# An antibody Fv against a Mor transcription activator domain

The starting design is an antibody Fv that sits across a largely helical surface of a Mor transcription activator domain-containing protein from Muribaculaceae. Nothing here is measured in a lab: the structures and the effect of each mutation are all computed predictions.

Target: MTVYEALKLCGGVIETLEKAGIKPGDHKYLRLFEDFRETRERGEKVAYIVACLSAQYNVSERSVYEIVKRLGSDCK

Starting design: VH: EVQLVESGGGLVQPGGSLRLSCAASGFTSSRYSVHWVRQAPGKGLEWVASIWSRGGTTYYADSVKGRFTISADTSKNTAYLQMNSLRAEDTAVYYCARLGFDEHYIIAFAYWGQGTLVTVSS VL: DIQMTQSPSSLSASVGDRVTITCRASQSIYSFLAWYQQKPGKAPKLLIYSADDLLSGVPSRFSGSRSGTDFTLTISSLQPEDFATYYCQQLWDNLFTFGQGTKVEIK

Structure prediction before any mutation:
């Protein structure tokens, strides 16, 4: 299957997700969001969780916060 | 329908003790947090103590450390605030609240009880 | 410790006015801030979480915004039922500090 054929097959779904404000790369951070939730449910402070996930996923703390905020918000 | 109900408030003399209860209903998860917030007459909101049912992690405001103990009984969906060595400045309406993890992973106190009055007076 | 400095302490306004309440955090808390409404004799009610996310069922005249450590609650057209005390709260650390509150009264 070529990239063209894959996009042609899934283009309608992709367009729908984009209109809802979902970025193509959001799926790779689903685990990060789940880790945030699970760690918060154990009672760790948000500042600590952000620092830990920043190191674990090799992204800035700002990126962690932005990911958590976006994935925790309602779709457009 | 989700609901939080506080009980156990009343009149107590300085140095006395009370135990407050926060009963939860309508919540589907055994993983939750309970937060006590108090409000003295005519004053603002003051966070007091928190517990997460997973692991039993607790936090206390400096004003109550060593005097208050928060606990939870997950089998009864109930949290407790044991208040010892009560002082006049502990007089307040005590609310229990929960974070909104169940629906949208809301990092805020989404659920509140109606409050129970504690009066510490001679 | 994170201080939440809320202003003004009180304000008087008429129905239909645009009302703005501000809250400043003493350090970065990103968007881990909530706004609550409290009417006399009632428990606080969550309005806004994550600085600018409106809770389902809250009227659209309420909005939140963030600029750095400065947070704003805006009521675009004040209604009779909006006369209440409003609190901000940080949820960045587990001390859950509230602002001192802003009482909104009828002029």
């Amino acid at each position: 299957m070529t990239v063209y054929e894959a996009l042609k097959l899934c283009g309608g779904v992709i367009e729908t997700l984009e209109k809802a404000g979902i970025k193509p790369g959001d799926h790779k951070y689903l685990r990060l969001f789940e880790d945030f939730r699970e760690t918060r449910e154990r009672g760790e402070k948000v500042a600590y969780i952000v620092a830990c996930l920043s190191a674990q996923y090799n992204v800035s703390e700002r990126s962690v916060y932005e990911i958590v905020k976006r994935l925790g918000s309602d779709c457009k | 329908e989700v609901q939080l109900v506080e009980s156990g408030g009343g009149l107590v003399q300085p140095g006395g003790s009370l135990r407050l209860s926060c009963a939860a209903s309508g919540f589907t998860s055994s993983r939750y947090s309970v937060h006590w917030v108090r409000q003295a007459p005519g004053k603002g909101l003051e966070w007091v103590a928190s517990i997460w049912s997973r692991g039993g992690t607790t936090y206390y405001a400096d004003s109550v450390k060593g005097r208050f103990t928060i606990s939870a009984d997950t089998s009864k969906n109930t949290a407790y605030l044991q208040m010892n060595s009560l002082r006049a400045e502990d007089t307040a309406v005590y609310y229990c609240a929960r974070l909104g993890f169940d629906e949208h992973y809301i990092i805020a106190f989404a659920y509140w009880g109606q409050g129970t009055l504690v009066t510490v007076s001679s | 410790d994170i201080q939440m400095t809320q202003s003004p302490s009180s304000l008087s306004a008429s129905v239909g006015d645009r009302v703005t309440i501000t809250c400043r955090a003493s350090q970065s808390i990103y968007s881990f801030l909530a706004w609550y409404q409290q009417k006399p004799g009632k428990a606080p009610k969550l309005l806004i979480y994550s600085a600018d996310d409106l809770l389902s069922g809250v009227p659209s005249r309420f909005s939140g915004s963030r600029s750095g450590t400065d947070f704003t609650l805006t009521i675009s057209s004040l209604q009779p039922e909006d006369f209440a005390t409003y609190y901000c709260q940080q949820l960045w650390d587990n001390l859950f500090t509230f602002g001192q509150g802003t009482k909104v009264e009828i002029k």

Numbering is sequential along each chain, not by an antibody scheme. The heavy chain covers target Phe33, Phe36, Arg37 and the stretch from Arg40 to Gly43, and reaches Asp74. The light chain rests mainly on target Val46, Ala47, Tyr65 and Lys69. Each mutant is compared with the baseline, meaning the best design so far.

## The light-chain loops

The first mutant changes light-chain tryptophan 92 to arginine. The tryptophan lies against target Val46 and Ala47, with a backbone hydrogen bond to Val46. Relative to the baseline, this is likely very detrimental to binding. The model cannot place the mutant reliably, perhaps because a flexible cation suits this nonpolar patch poorly.

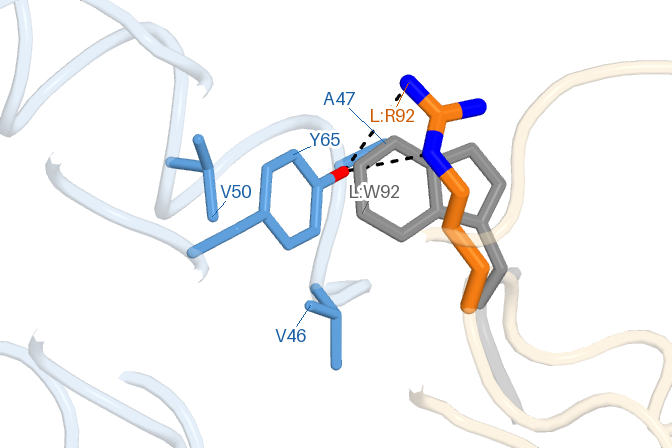
Light-chain tryptophan 92 to arginine beside target Val46, Ala47, Val50 and Tyr65, with the old side chain gray, the new one orange and target residues blue. Only one of the repeated predictions is pictured each time, with dashes for its possible hydrogen bonds; a bond that most other predictions lack is treated as absent in the text.

Next is light-chain phenylalanine 32 to proline, replacing a ring that touches target Phe36, Val46 and Tyr65. In the prediction, this variant looks about as good a binder as the baseline, which stays. Proline keeps only Tyr65, but light-chain Ser31 now touches that tyrosine too and may compensate.

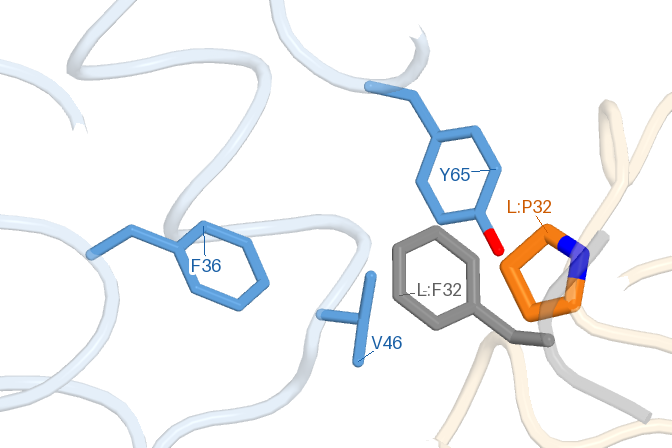
Light-chain phenylalanine 32 to proline, with target Phe36, Val46 and Tyr65.

Light-chain aspartate 52 to serine alters a residue that forms a salt bridge with target Lys69. With this mutation, the target is expected to find the Fv a far looser partner. No dependable pose emerges. Serine has no charge to offer the lysine, and neighboring light-chain Asp53 apparently cannot do the job alone.

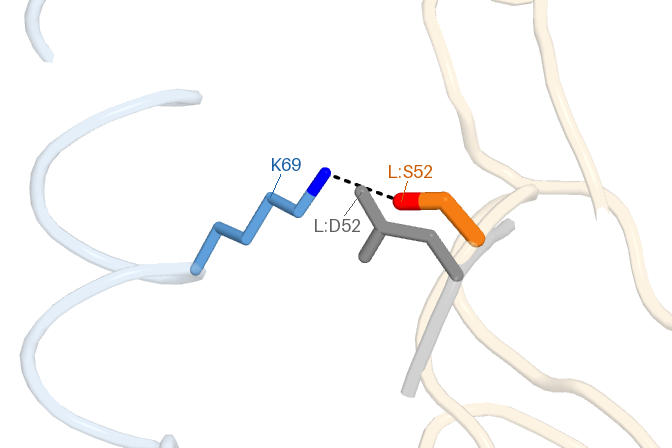
Light-chain aspartate 52 to serine, with target Lys69.

Light-chain aspartate 93 to tyrosine changes a residue with no consistent target contact. Predicted binding is sharply reduced, and the pose becomes uncertain. The contacts do not explain this, though the acid might support the loop's shape or complement the target's positive charges from a distance.

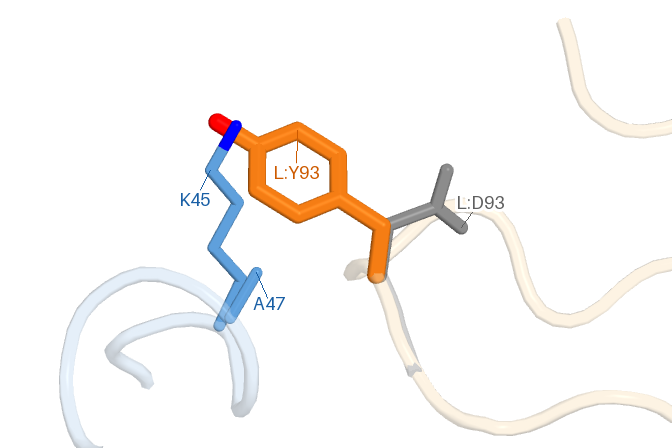
Light-chain aspartate 93 to tyrosine, overlaid on the baseline pose near target Lys45 and Ala47.

Light-chain asparagine 94 to arginine replaces an amide that hydrogen bonds to target Arg40 and the Gly43 backbone. This is predicted to reduce affinity greatly, leaving no trustworthy pose. A long cation probably cannot reproduce those short-range bonds, and Arg40 would tend to repel it.

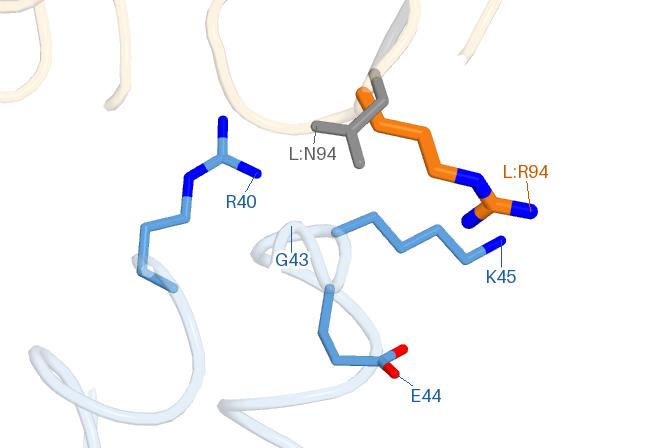
Light-chain asparagine 94 to arginine, overlaid on the baseline pose with target Arg40, Gly43, Glu44 and Lys45.

## Around target Arg40, Glu41 and Arg42

Heavy-chain arginine 54 to serine changes a side chain that lies against target Arg42, positive charge beside positive charge. The mutation is likely highly beneficial for binding, and it enters the baseline. Serine still touches Arg42, so relief of repulsion is the natural explanation. Heavy-chain Arg31 also settles against target Glu41, although this brings it near Arg42.

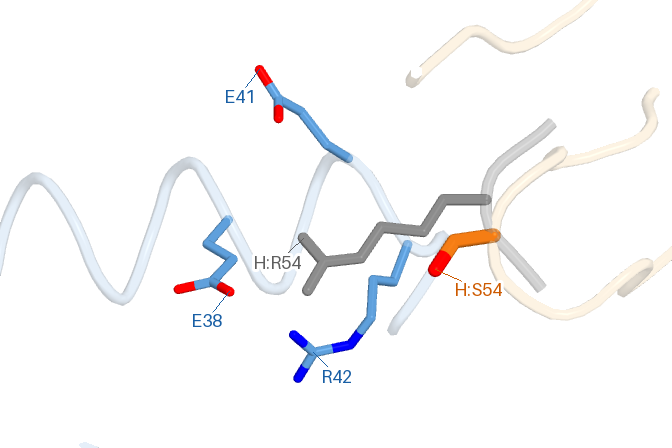
Heavy-chain arginine 54 to serine, with target Glu38, Glu41 and Arg42.

Light-chain phenylalanine 96 to asparagine swaps a ring that only grazes target Arg40. The modelled variant looks like a much worse binder than the baseline and has no reliable pose. So slight a contact hardly accounts for that. The ring may instead brace the binding loops where the two chains meet.

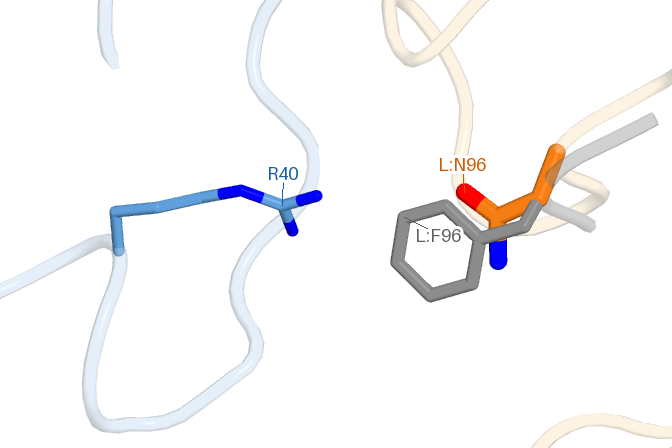
Light-chain phenylalanine 96 to asparagine, with target Arg40.

Heavy-chain arginine 31 to glutamine replaces a residue that now rests on target Glu41 and forms a salt bridge with it, while sitting near Arg42. The target should, by prediction, find this mutant a much looser partner. Glutamine scarcely reaches Glu41. Losing the bridge seems to cost more than removing the like charge saves.

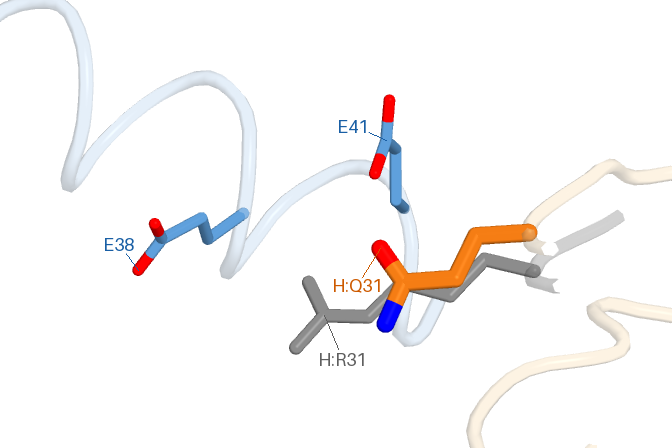
Heavy-chain arginine 31 to glutamine, with target Glu38 and Glu41.

## The patch around target Val46 and Tyr65

Light-chain tyrosine 30 to serine changes a ring that leans on target Tyr65. Computed binding is greatly reduced, and the model no longer settles on a pose. Serine presumably offers too little surface to stand in for the ring.

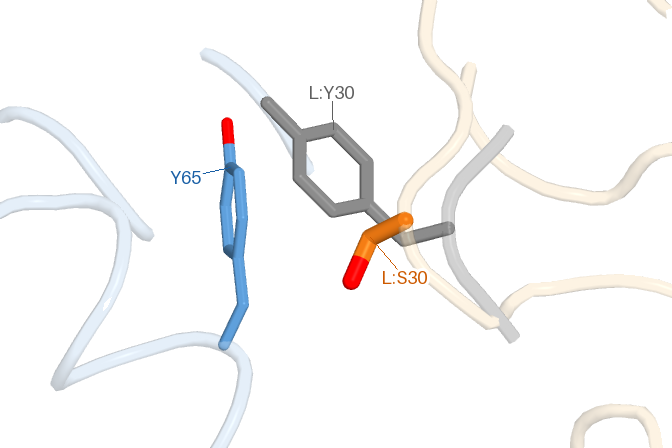
Light-chain tyrosine 30 to serine, with target Tyr65.

Light-chain phenylalanine 32 to tryptophan enlarges the ring that meets target Phe36, Val46 and Tyr65. Compared with the baseline, it is predicted to lower affinity substantially. Tryptophan keeps those partners and adds target Val68, but a backbone hydrogen bond between light-chain Ser50 and target Lys69 disappears. Since proline is tolerated here, I suspect the extra bulk nudges the neighboring loop out of place.

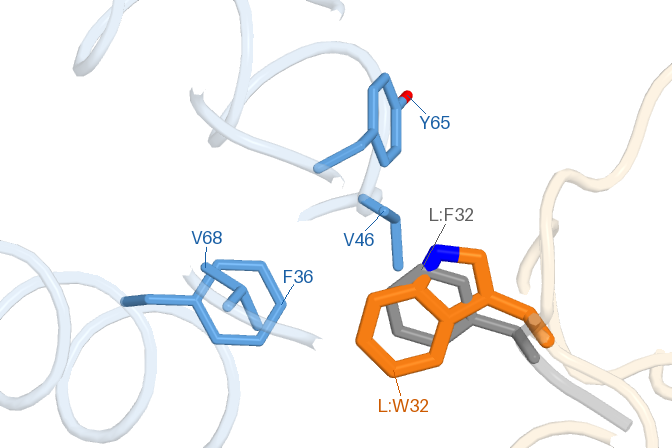
Light-chain phenylalanine 32 to tryptophan, with target Phe36, Val46, Tyr65 and Val68.

Then comes light-chain tryptophan 92 to phenylalanine. In this baseline, the tryptophan touches target Val46 and Ala47 and hydrogen bonds to Tyr65. The change is likely beneficial for binding and is carried forward. Phenylalanine nestles against Val46 and Tyr65, while heavy-chain Arg31 stops packing against target Glu41. Taken with the arginine mutant, this suggests a site that wants a nonpolar ring and fits the smaller one better.

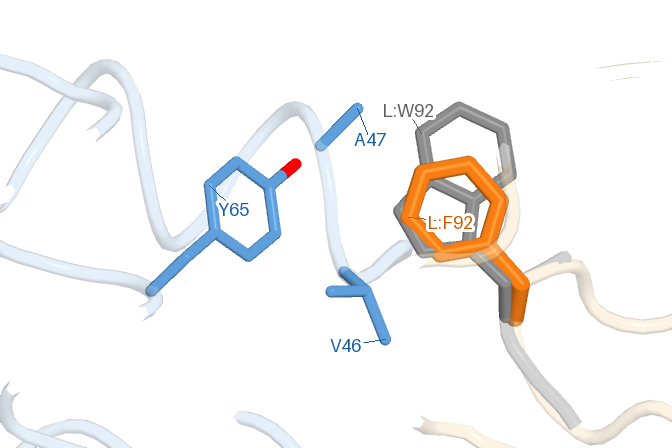
Light-chain tryptophan 92 to phenylalanine, with target Val46, Ala47 and Tyr65.

Light-chain tyrosine 30 to serine is now tried on the updated baseline, where the ring still leans on target Tyr65. The variant looks like a worse binder in the prediction, though by less than before. This time serine touches Tyr65, and light-chain Asp93 gains a backbone hydrogen bond to target Arg40. Light-chain Phe92, itself against Tyr65, may cushion the loss.

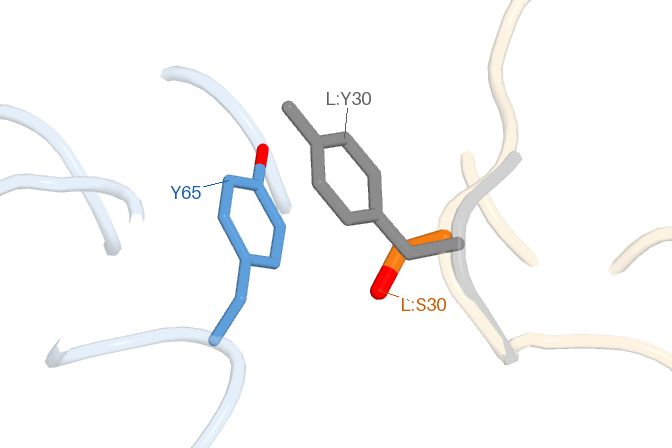
Light-chain tyrosine 30 to serine in the light-chain Phe92 background, with target Tyr65.

## The third heavy-chain loop

Heavy-chain isoleucine 107 to aspartate replaces a nonpolar side chain resting on target Phe36. The target is predicted to find this mutant a tighter partner, and it becomes the baseline. Aspartate forms a salt bridge with target Arg40, which is probably worth more than the lost packing. Heavy-chain Tyr59 also gains a hydrogen bond to the target Gly43 backbone, and heavy-chain Arg31 no longer sits close to target Arg42.

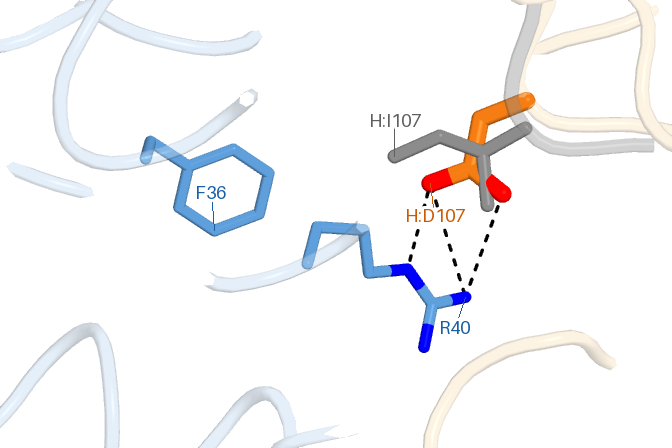
Heavy-chain isoleucine 107 to aspartate, with target Phe36 and Arg40.

Heavy-chain histidine 104 to arginine changes a residue that hydrogen bonds to target Asp74. Predicted binding is essentially unchanged, so the histidine stays. Arginine makes a salt bridge with the same aspartate, but if water can reach the pair, it may be worth little more than the hydrogen bond.

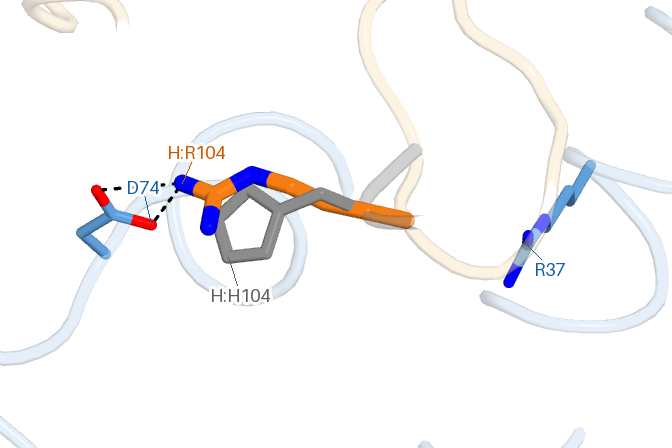
Heavy-chain histidine 104 to arginine, with target Arg37 and Asp74.

## Light-chain contacts with target Tyr65 and Arg40

Light-chain tyrosine 30 to histidine puts a different side chain against target Tyr65. This is predicted to roughly preserve affinity, and the baseline keeps its tyrosine. Histidine maintains the contact. Alongside both serine results, that suggests a flat ring matters more here than the tyrosine hydroxyl.

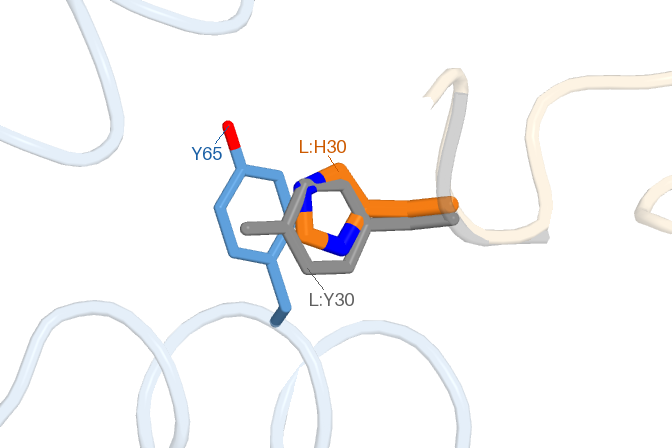
Light-chain tyrosine 30 to histidine, with target Tyr65.

Light-chain leucine 91 to serine changes a residue whose backbone hydrogen bonds to target Arg40. It is likely neutral for binding and is not kept. The bond survives, as one might expect when the side chain plays no part in it. Elsewhere, heavy-chain Ser53 gains a hydrogen bond to the target Glu41 backbone, light-chain Phe92 reaches target Ala47, and heavy-chain Ser54 leaves target Arg42, with no apparent net effect.

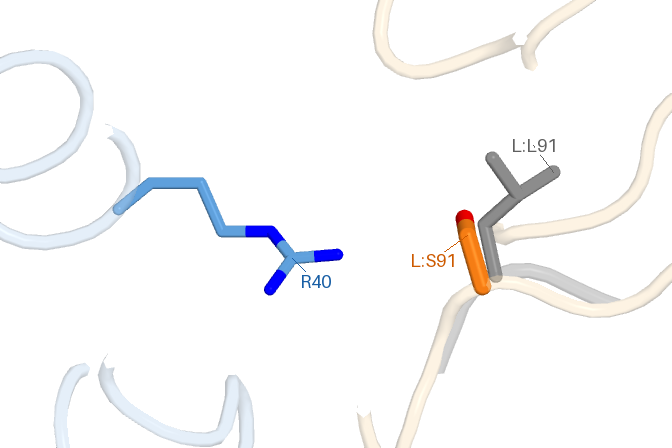
Light-chain leucine 91 to serine, with target Arg40.

## The resulting Fv

The best design carries heavy-chain arginine 54 to serine, light-chain tryptophan 92 to phenylalanine and heavy-chain isoleucine 107 to aspartate. It is predicted to bind far better than the starting design, with a confidently modelled interface.

Final design: VH: EVQLVESGGGLVQPGGSLRLSCAASGFTSSRYSVHWVRQAPGKGLEWVASIWSSGGTTYYADSVKGRFTISADTSKNTAYLQMNSLRAEDTAVYYCARLGFDEHYIDAFAYWGQGTLVTVSS VL: DIQMTQSPSSLSASVGDRVTITCRASQSIYSFLAWYQQKPGKAPKLLIYSADDLLSGVPSRFSGSRSGTDFTLTISSLQPEDFATYYCQQLFDNLFTFGQGTKVEIK

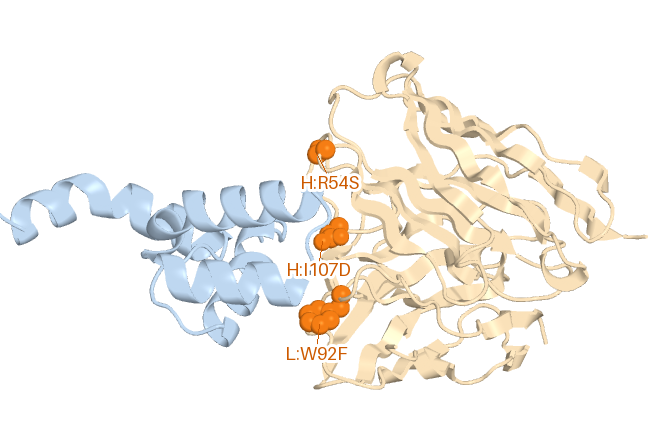
The whole final complex, with the target pale blue, the binder pale orange and the side chains that differ from the start as orange spheres.

## What this target wants

The predictions favor acids and neutral polar groups opposite the target's positive charges. Target Arg40 is served by heavy-chain Asp107, light-chain Asn94 and the backbone of light-chain residue 91. Target Lys69 pairs with light-chain Asp52 and Asp53, and Arg42 prefers a small uncharged neighbor at heavy-chain 54. Target Asp74 accepts either histidine or arginine at heavy-chain 104.

Around target Val46 and Tyr65, the predictions favor moderately sized rings: phenylalanine at light-chain 92 and tyrosine or histidine at light-chain 30. Light-chain 32 takes phenylalanine or proline. Heavy-chain Trp52, Phe101 and Tyr105 provide much of the remaining packing, from target Phe33 to Gly43, but are untested by mutation.

The models argue against arginine at heavy-chain 54 or light-chain 92 and 94, tryptophan at light-chain 32, and serine at light-chain 30 or 52. They also favor keeping heavy-chain Arg31 and light-chain Asp93 and Phe96. None of these three is among the main contacts of the final model, yet the one replacement tried at each brings a large predicted loss.